The chemical problem at this site on a Toprim domain-containing protein from Nitrososphaerota was one of mixed character: leucines and isoleucines lay among charged and polar groups on neighbouring helices, next to an aromatic C-terminal tail. A nanobody had to accommodate all of these at once. Every structure and outcome here came from a prediction model rather than a measurement, and real binding may differ.

Target sequence: MQRRQELTEEVLKIVSDLRAESESGAVILVEGKYDEECLKRLGIKGTILRYNSIKALLSWAENNSTAKLIVLTDLDAEGASIARRIVANLSGRMKEVDVSYMRRLSIVRKVGISEIKDIINVIPESWLVY

Starting nanobody: DVQLVESGGGLVQAGGSLGLSCAASGTIFLVLRMGWYRQAPGKQREMVATSNLFGSTRYADSAKGRFTISRDNAKNTVYLQMNSLKPEDTAVYYCNYRALNSNFDPDDYWGQGTQVTVSS

Numbering runs sequentially along each chain and follows no antibody scheme. At the start, the nanobody's CDR1 stretched from the target's Leu12 and Arg19 to Leu42 and the tail. CDR2 lay against Ile120 and Leu128 of the target, while CDR3 bridged its Leu12 and Trp127. Each mutation was made in the parent, the best design up to that point, and judged against it.

Mutating arginine 33 to alanine in CDR1 was predicted to boost binding, and this design became the parent. The arginine had hydrogen-bonded to the backbone of the target's Val129 and rested against Tyr130, whereas alanine only grazed Leu128. A backbone hydrogen bond from the binder's Ile28 to the target's Arg19 also disappeared. These losses did not explain the gain, though a smaller residue may have left the tail more room to settle.

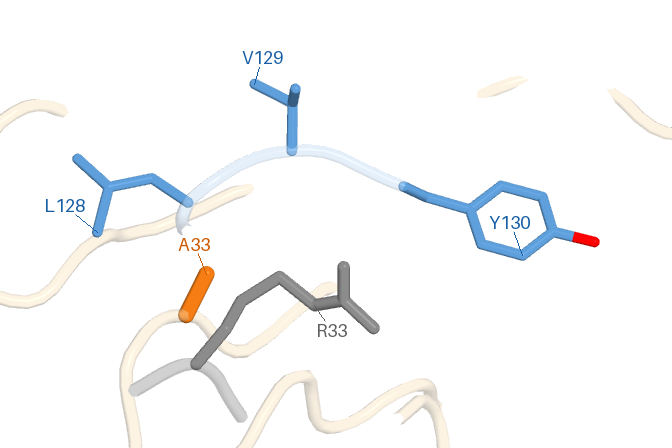
Arginine 33 to alanine, with the old side chain in gray, the new one in orange and the target's Leu128, Val129 and Tyr130 in blue. Dashes in these pictures mark polar contacts in a single prediction; the text goes by what most predictions agree on, which may be fewer bonds.

In CDR3, leucine 100 to valine brought a predicted gain and was carried forward. Both side chains sat against the target's Leu12 and Trp127, but with valine the binder's Phe104 regained contact with the target's Ser16. The shorter residue perhaps let the loop sit closer while keeping the patch hydrophobic.

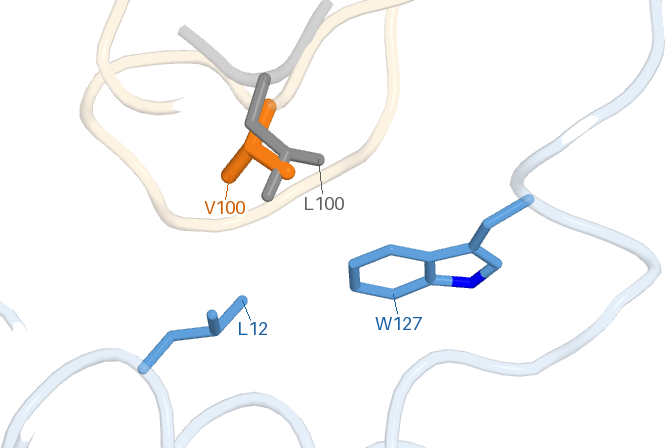
Leucine 100 to valine, beside the target's Leu12 and Trp127.

Changing aspartate 105 to glutamine in CDR3 was expected to enhance affinity, and it joined the earlier mutations in the parent. Aspartate had hydrogen-bonded to the target's Gln5 while holding a negative charge near Glu9. Neutral glutamine bonded to both, so the benefit probably came from turning a repulsion into a hydrogen bond. The binder's Asn52 also came back against the target's Leu128.

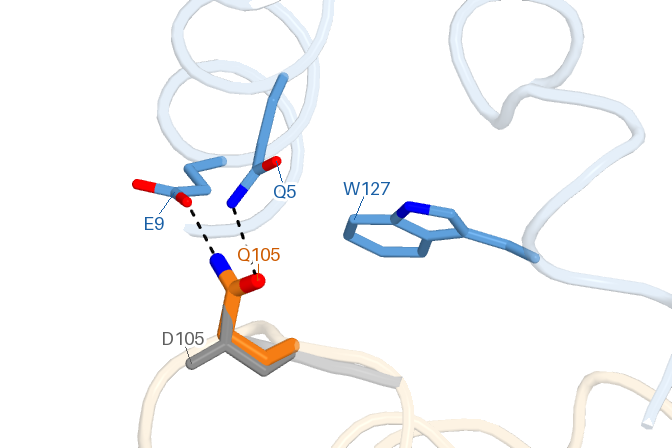
Aspartate 105 to glutamine, with the target's Gln5, Glu9 and Trp127.

The design carrying leucine 32 to isoleucine in CDR1 underperformed in silico and was set aside. Leucine had spanned the target's Ile123, Trp127 and Leu128, but isoleucine reached only Trp127. Moving the branch toward the backbone apparently spoiled the fit, and a contact gained between the binder's Leu53 and the target's Arg41 did not compensate.

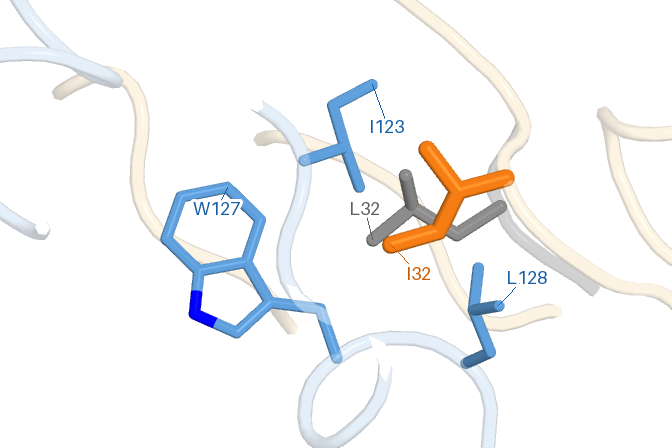
Leucine 32 to isoleucine, near the target's Ile123, Trp127 and Leu128.

With asparagine 52 to tyrosine in CDR2, the nanobody was predicted to bind worse, so asparagine stayed. It had lain against the target's Leu128, which the tyrosine merely brushed. An aromatic ring can be a good partner for leucine, but this one seemed unable to adopt a useful orientation.

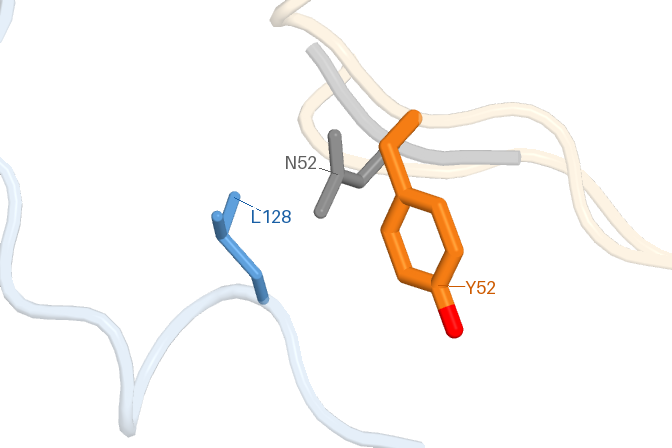
Asparagine 52 to tyrosine, alongside the target's Leu128.

Phenylalanine 104 to proline in CDR3 gave a large predicted loss. The phenyl ring had lain along the target helix, covering Glu9, Leu12, Lys13 and Ser16. Proline kept only Glu9, and the binder's Leu32 slipped off the target's Leu128. Lost coverage was the likely cause, possibly compounded by proline's constraint on the backbone.

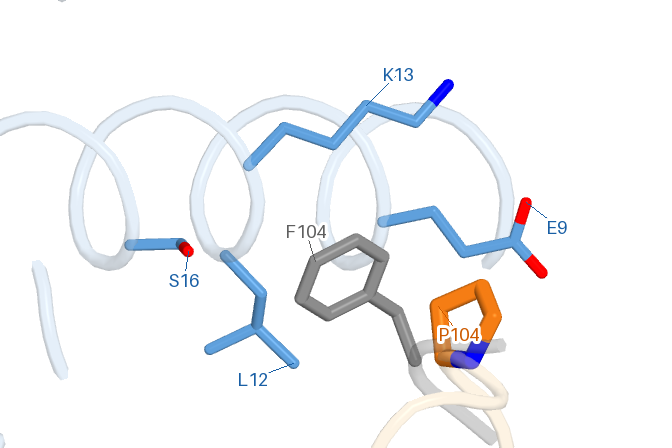
Phenylalanine 104 to proline, with the target's Glu9, Leu12, Lys13 and Ser16.

Mutating leucine 30 to phenylalanine in CDR1 was predicted to diminish binding sharply. Leucine had touched the target's Leu42, and the ring extended this to Leu12 and Ile123. However, the binder's Phe29 lost its own hold on the target's Leu12, suggesting that the added bulk displaced a well-seated neighbour.

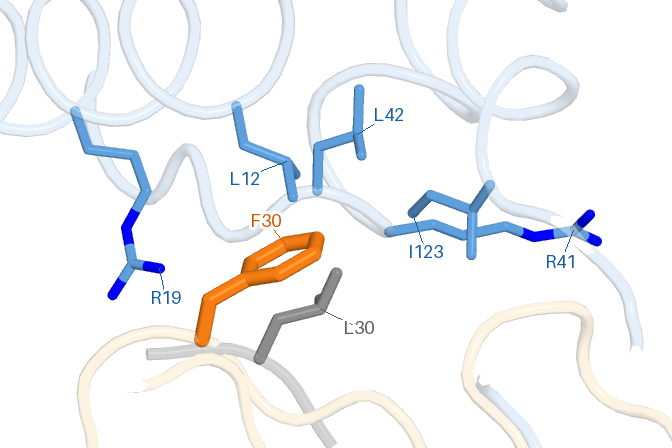
Leucine 30 to phenylalanine, among the target's Leu12, Arg19, Arg41, Leu42 and Ile123.

Phenylalanine 104 to tyrosine left predicted binding essentially unchanged, and the parent kept phenylalanine. Tyrosine covered the same target residues, Glu9, Leu12, Lys13 and Ser16. The ring appeared to do the work, with the hydroxyl tolerated but offering no evident advantage.

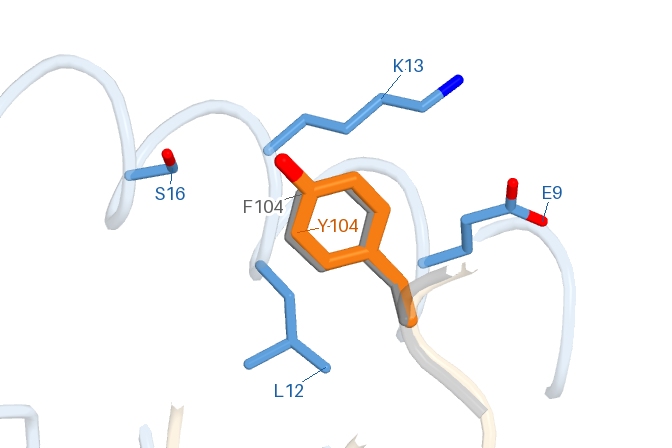
Phenylalanine 104 to tyrosine, beside the target's Glu9, Leu12, Lys13 and Ser16.

Further along CDR3, proline 106 to leucine was expected to reduce affinity. Either residue met the target's Trp127, but the surroundings shifted. The binder's Arg98 traded its hydrogen bond to the backbone of the target's Trp127 for one to Ser126, while the binder's Leu32 and Phe104 lost the target's Leu128 and Glu9, respectively. Proline's rigidity may have kept these neighbours in register.

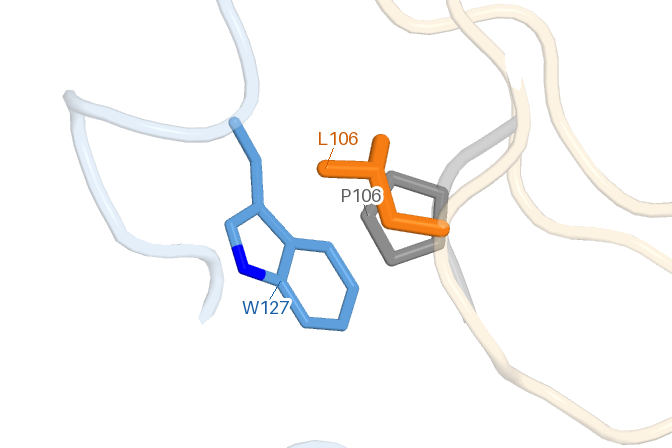
Proline 106 to leucine, next to the target's Trp127.

The design with valine 100 to arginine was predicted to bind far worse. Valine had nestled against the target's Leu12 and Trp127. The variant could not be placed reliably on the target, so its contacts were unknown, but a long, charged side chain was presumably a poor match for a compact hydrophobic spot.

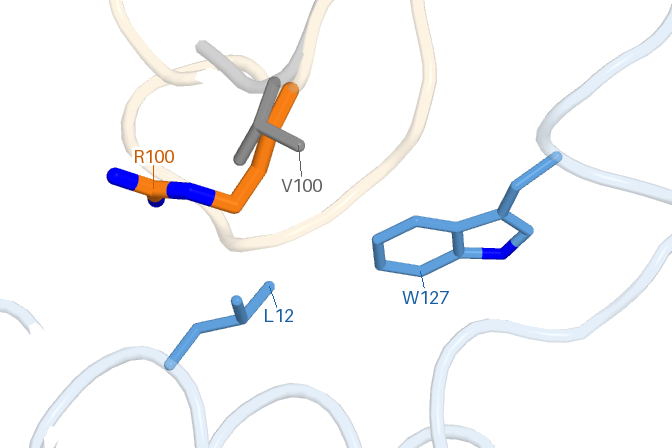
Valine 100 to arginine, with the variant overlaid on the parent's pose near the target's Leu12 and Trp127.

Phenylalanine 104 to glutamine underperformed badly in silico. Where the ring had covered the target's Glu9, Leu12, Lys13 and Ser16, glutamine made only glancing contact with Glu9, Lys13 and Trp127. The binder's Leu32 also lost the target's Leu128. Taken with the proline and tyrosine results, this pointed to a need for a broad aromatic face.

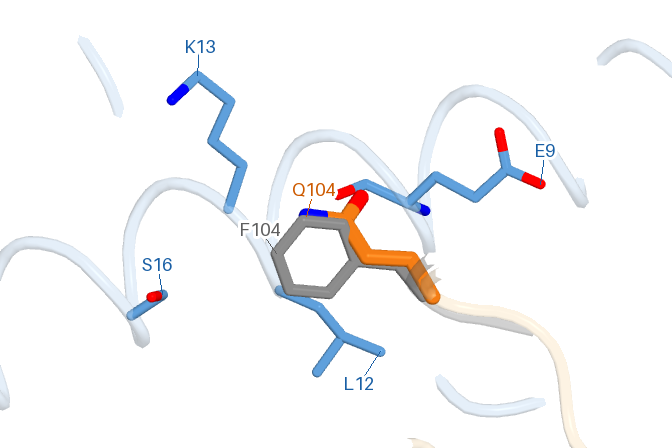
Phenylalanine 104 to glutamine, near the target's Glu9, Leu12, Lys13 and Ser16.

Changing proline 106 to asparagine produced a predicted loss. Contact with the target's Trp127 survived, and the binder's Phe29 picked up the target's Val15. Yet the binder's Gln105 lost its hydrogen bonds to the target's Gln5 and Glu9, and its Asn52 left the target's Leu128. As with leucine, the disruption lay elsewhere, consistent with proline shaping the loop.

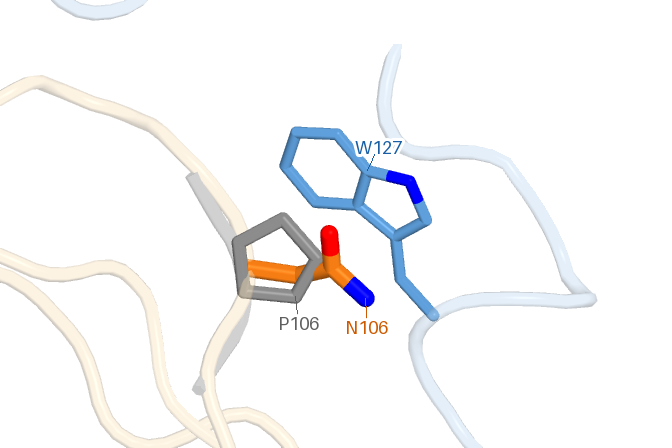
Proline 106 to asparagine, with the target's Trp127.

Leucine 32 to valine was predicted to diminish binding. Like isoleucine, valine retained the target's Trp127 but missed Ile123 and Leu128. The binder's Arg98 also gave up its hydrogen bond to the target's Trp127 backbone and its packing against Val129. Neither beta-branched residue seemed able to reproduce the reach of leucine's forked tip.

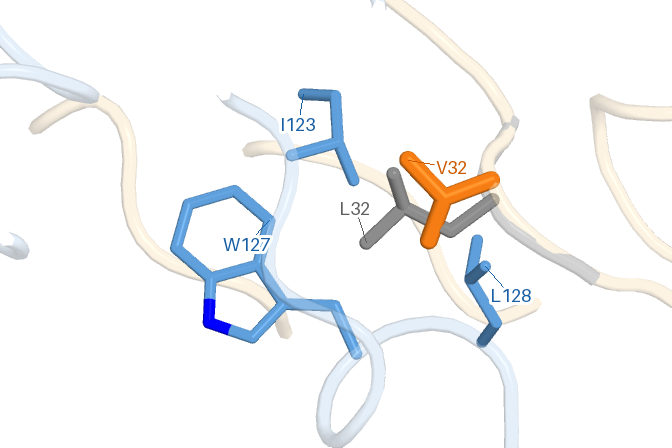
Leucine 32 to valine, beside the target's Ile123, Trp127 and Leu128.

Mutating arginine 98 to lysine in CDR3 was expected to reduce affinity. Arginine had hydrogen-bonded to the target backbone at Trp127 and Val129 while leaning on Val129 and Tyr130. Lysine kept most of this and added contact with Leu128, but lost the Trp127 bond. Elsewhere, the binder's Asn52 and Asp108 lost the target's Leu128 and Tyr130, respectively, although its Leu53 gained the target's Arg41. Since charge was conserved, the guanidinium group's ability to bridge backbone carbonyls probably mattered.

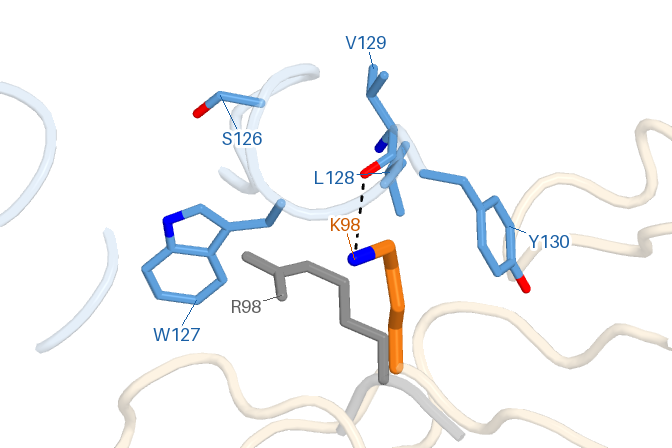
Arginine 98 to lysine, along the target's Ser126, Trp127, Leu128, Val129 and Tyr130.

With arginine 98 to serine, the design was predicted to bind much worse. No dependable arrangement of the complex emerged, so the new contacts could not be read. Serine was presumably too short to replace either arginine's hydrogen bonds to the target backbone or its packing along the tail.

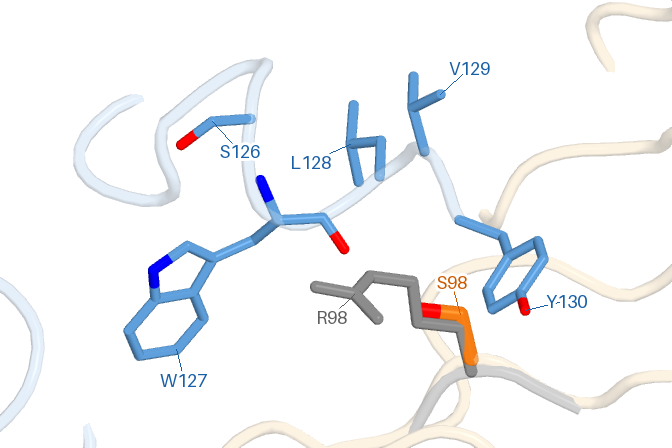
Arginine 98 to serine, with the variant overlaid on the parent's pose beside the target's Ser126 through Tyr130.

The best design overall combined arginine 33 to alanine, leucine 100 to valine and aspartate 105 to glutamine. It was predicted to bind far better than the starting nanobody, and its interface was modelled with confidence.

Final nanobody: DVQLVESGGGLVQAGGSLGLSCAASGTIFLVLAMGWYRQAPGKQREMVATSNLFGSTRYADSAKGRFTISRDNAKNTVYLQMNSLKPEDTAVYYCNYRAVNSNFQPDDYWGQGTQVTVSS

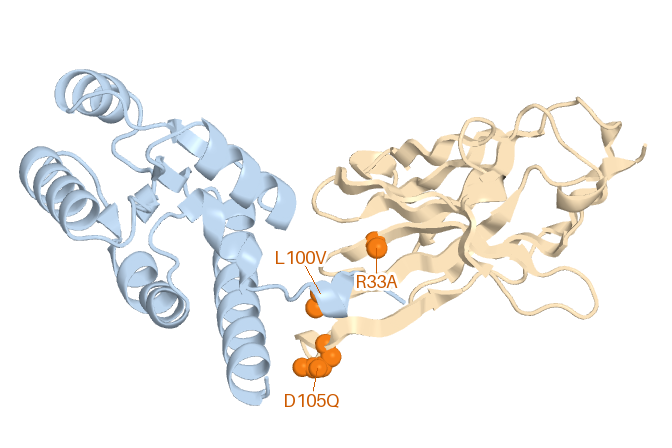
The whole final complex, with the target in pale blue, the binder in pale orange and the side chains that differ from the start as orange spheres.

The predictions favored a binder that fitted closely over the target's Leu12, Ile123, Trp127 and Leu128. On the nanobody, that meant leucine at 32, compact valine at 100 and an aromatic ring, phenylalanine or tyrosine, at 104. They also favored arginine at 98 to bridge the backbone of the target's tail, neutral glutamine at 105 beside the target's Gln5 and Glu9, proline at 106 and a small residue at 33. Around this core, the binder's Phe29 lay on the target's first helix, its Leu53 and Phe54 met the target's Ile120, and its Tyr37, Asp108 and Trp110 gathered around the target's Tyr130, though none of these was tested by mutation.

The changes to avoid, by the same predictions, were aromatic bulk at binder positions 30 and 52, beta-branching at 32, a long charged residue at 100, an acid at 105, a shorter side chain at 98, and loss of either the aromatic ring at 104 or the proline at 106.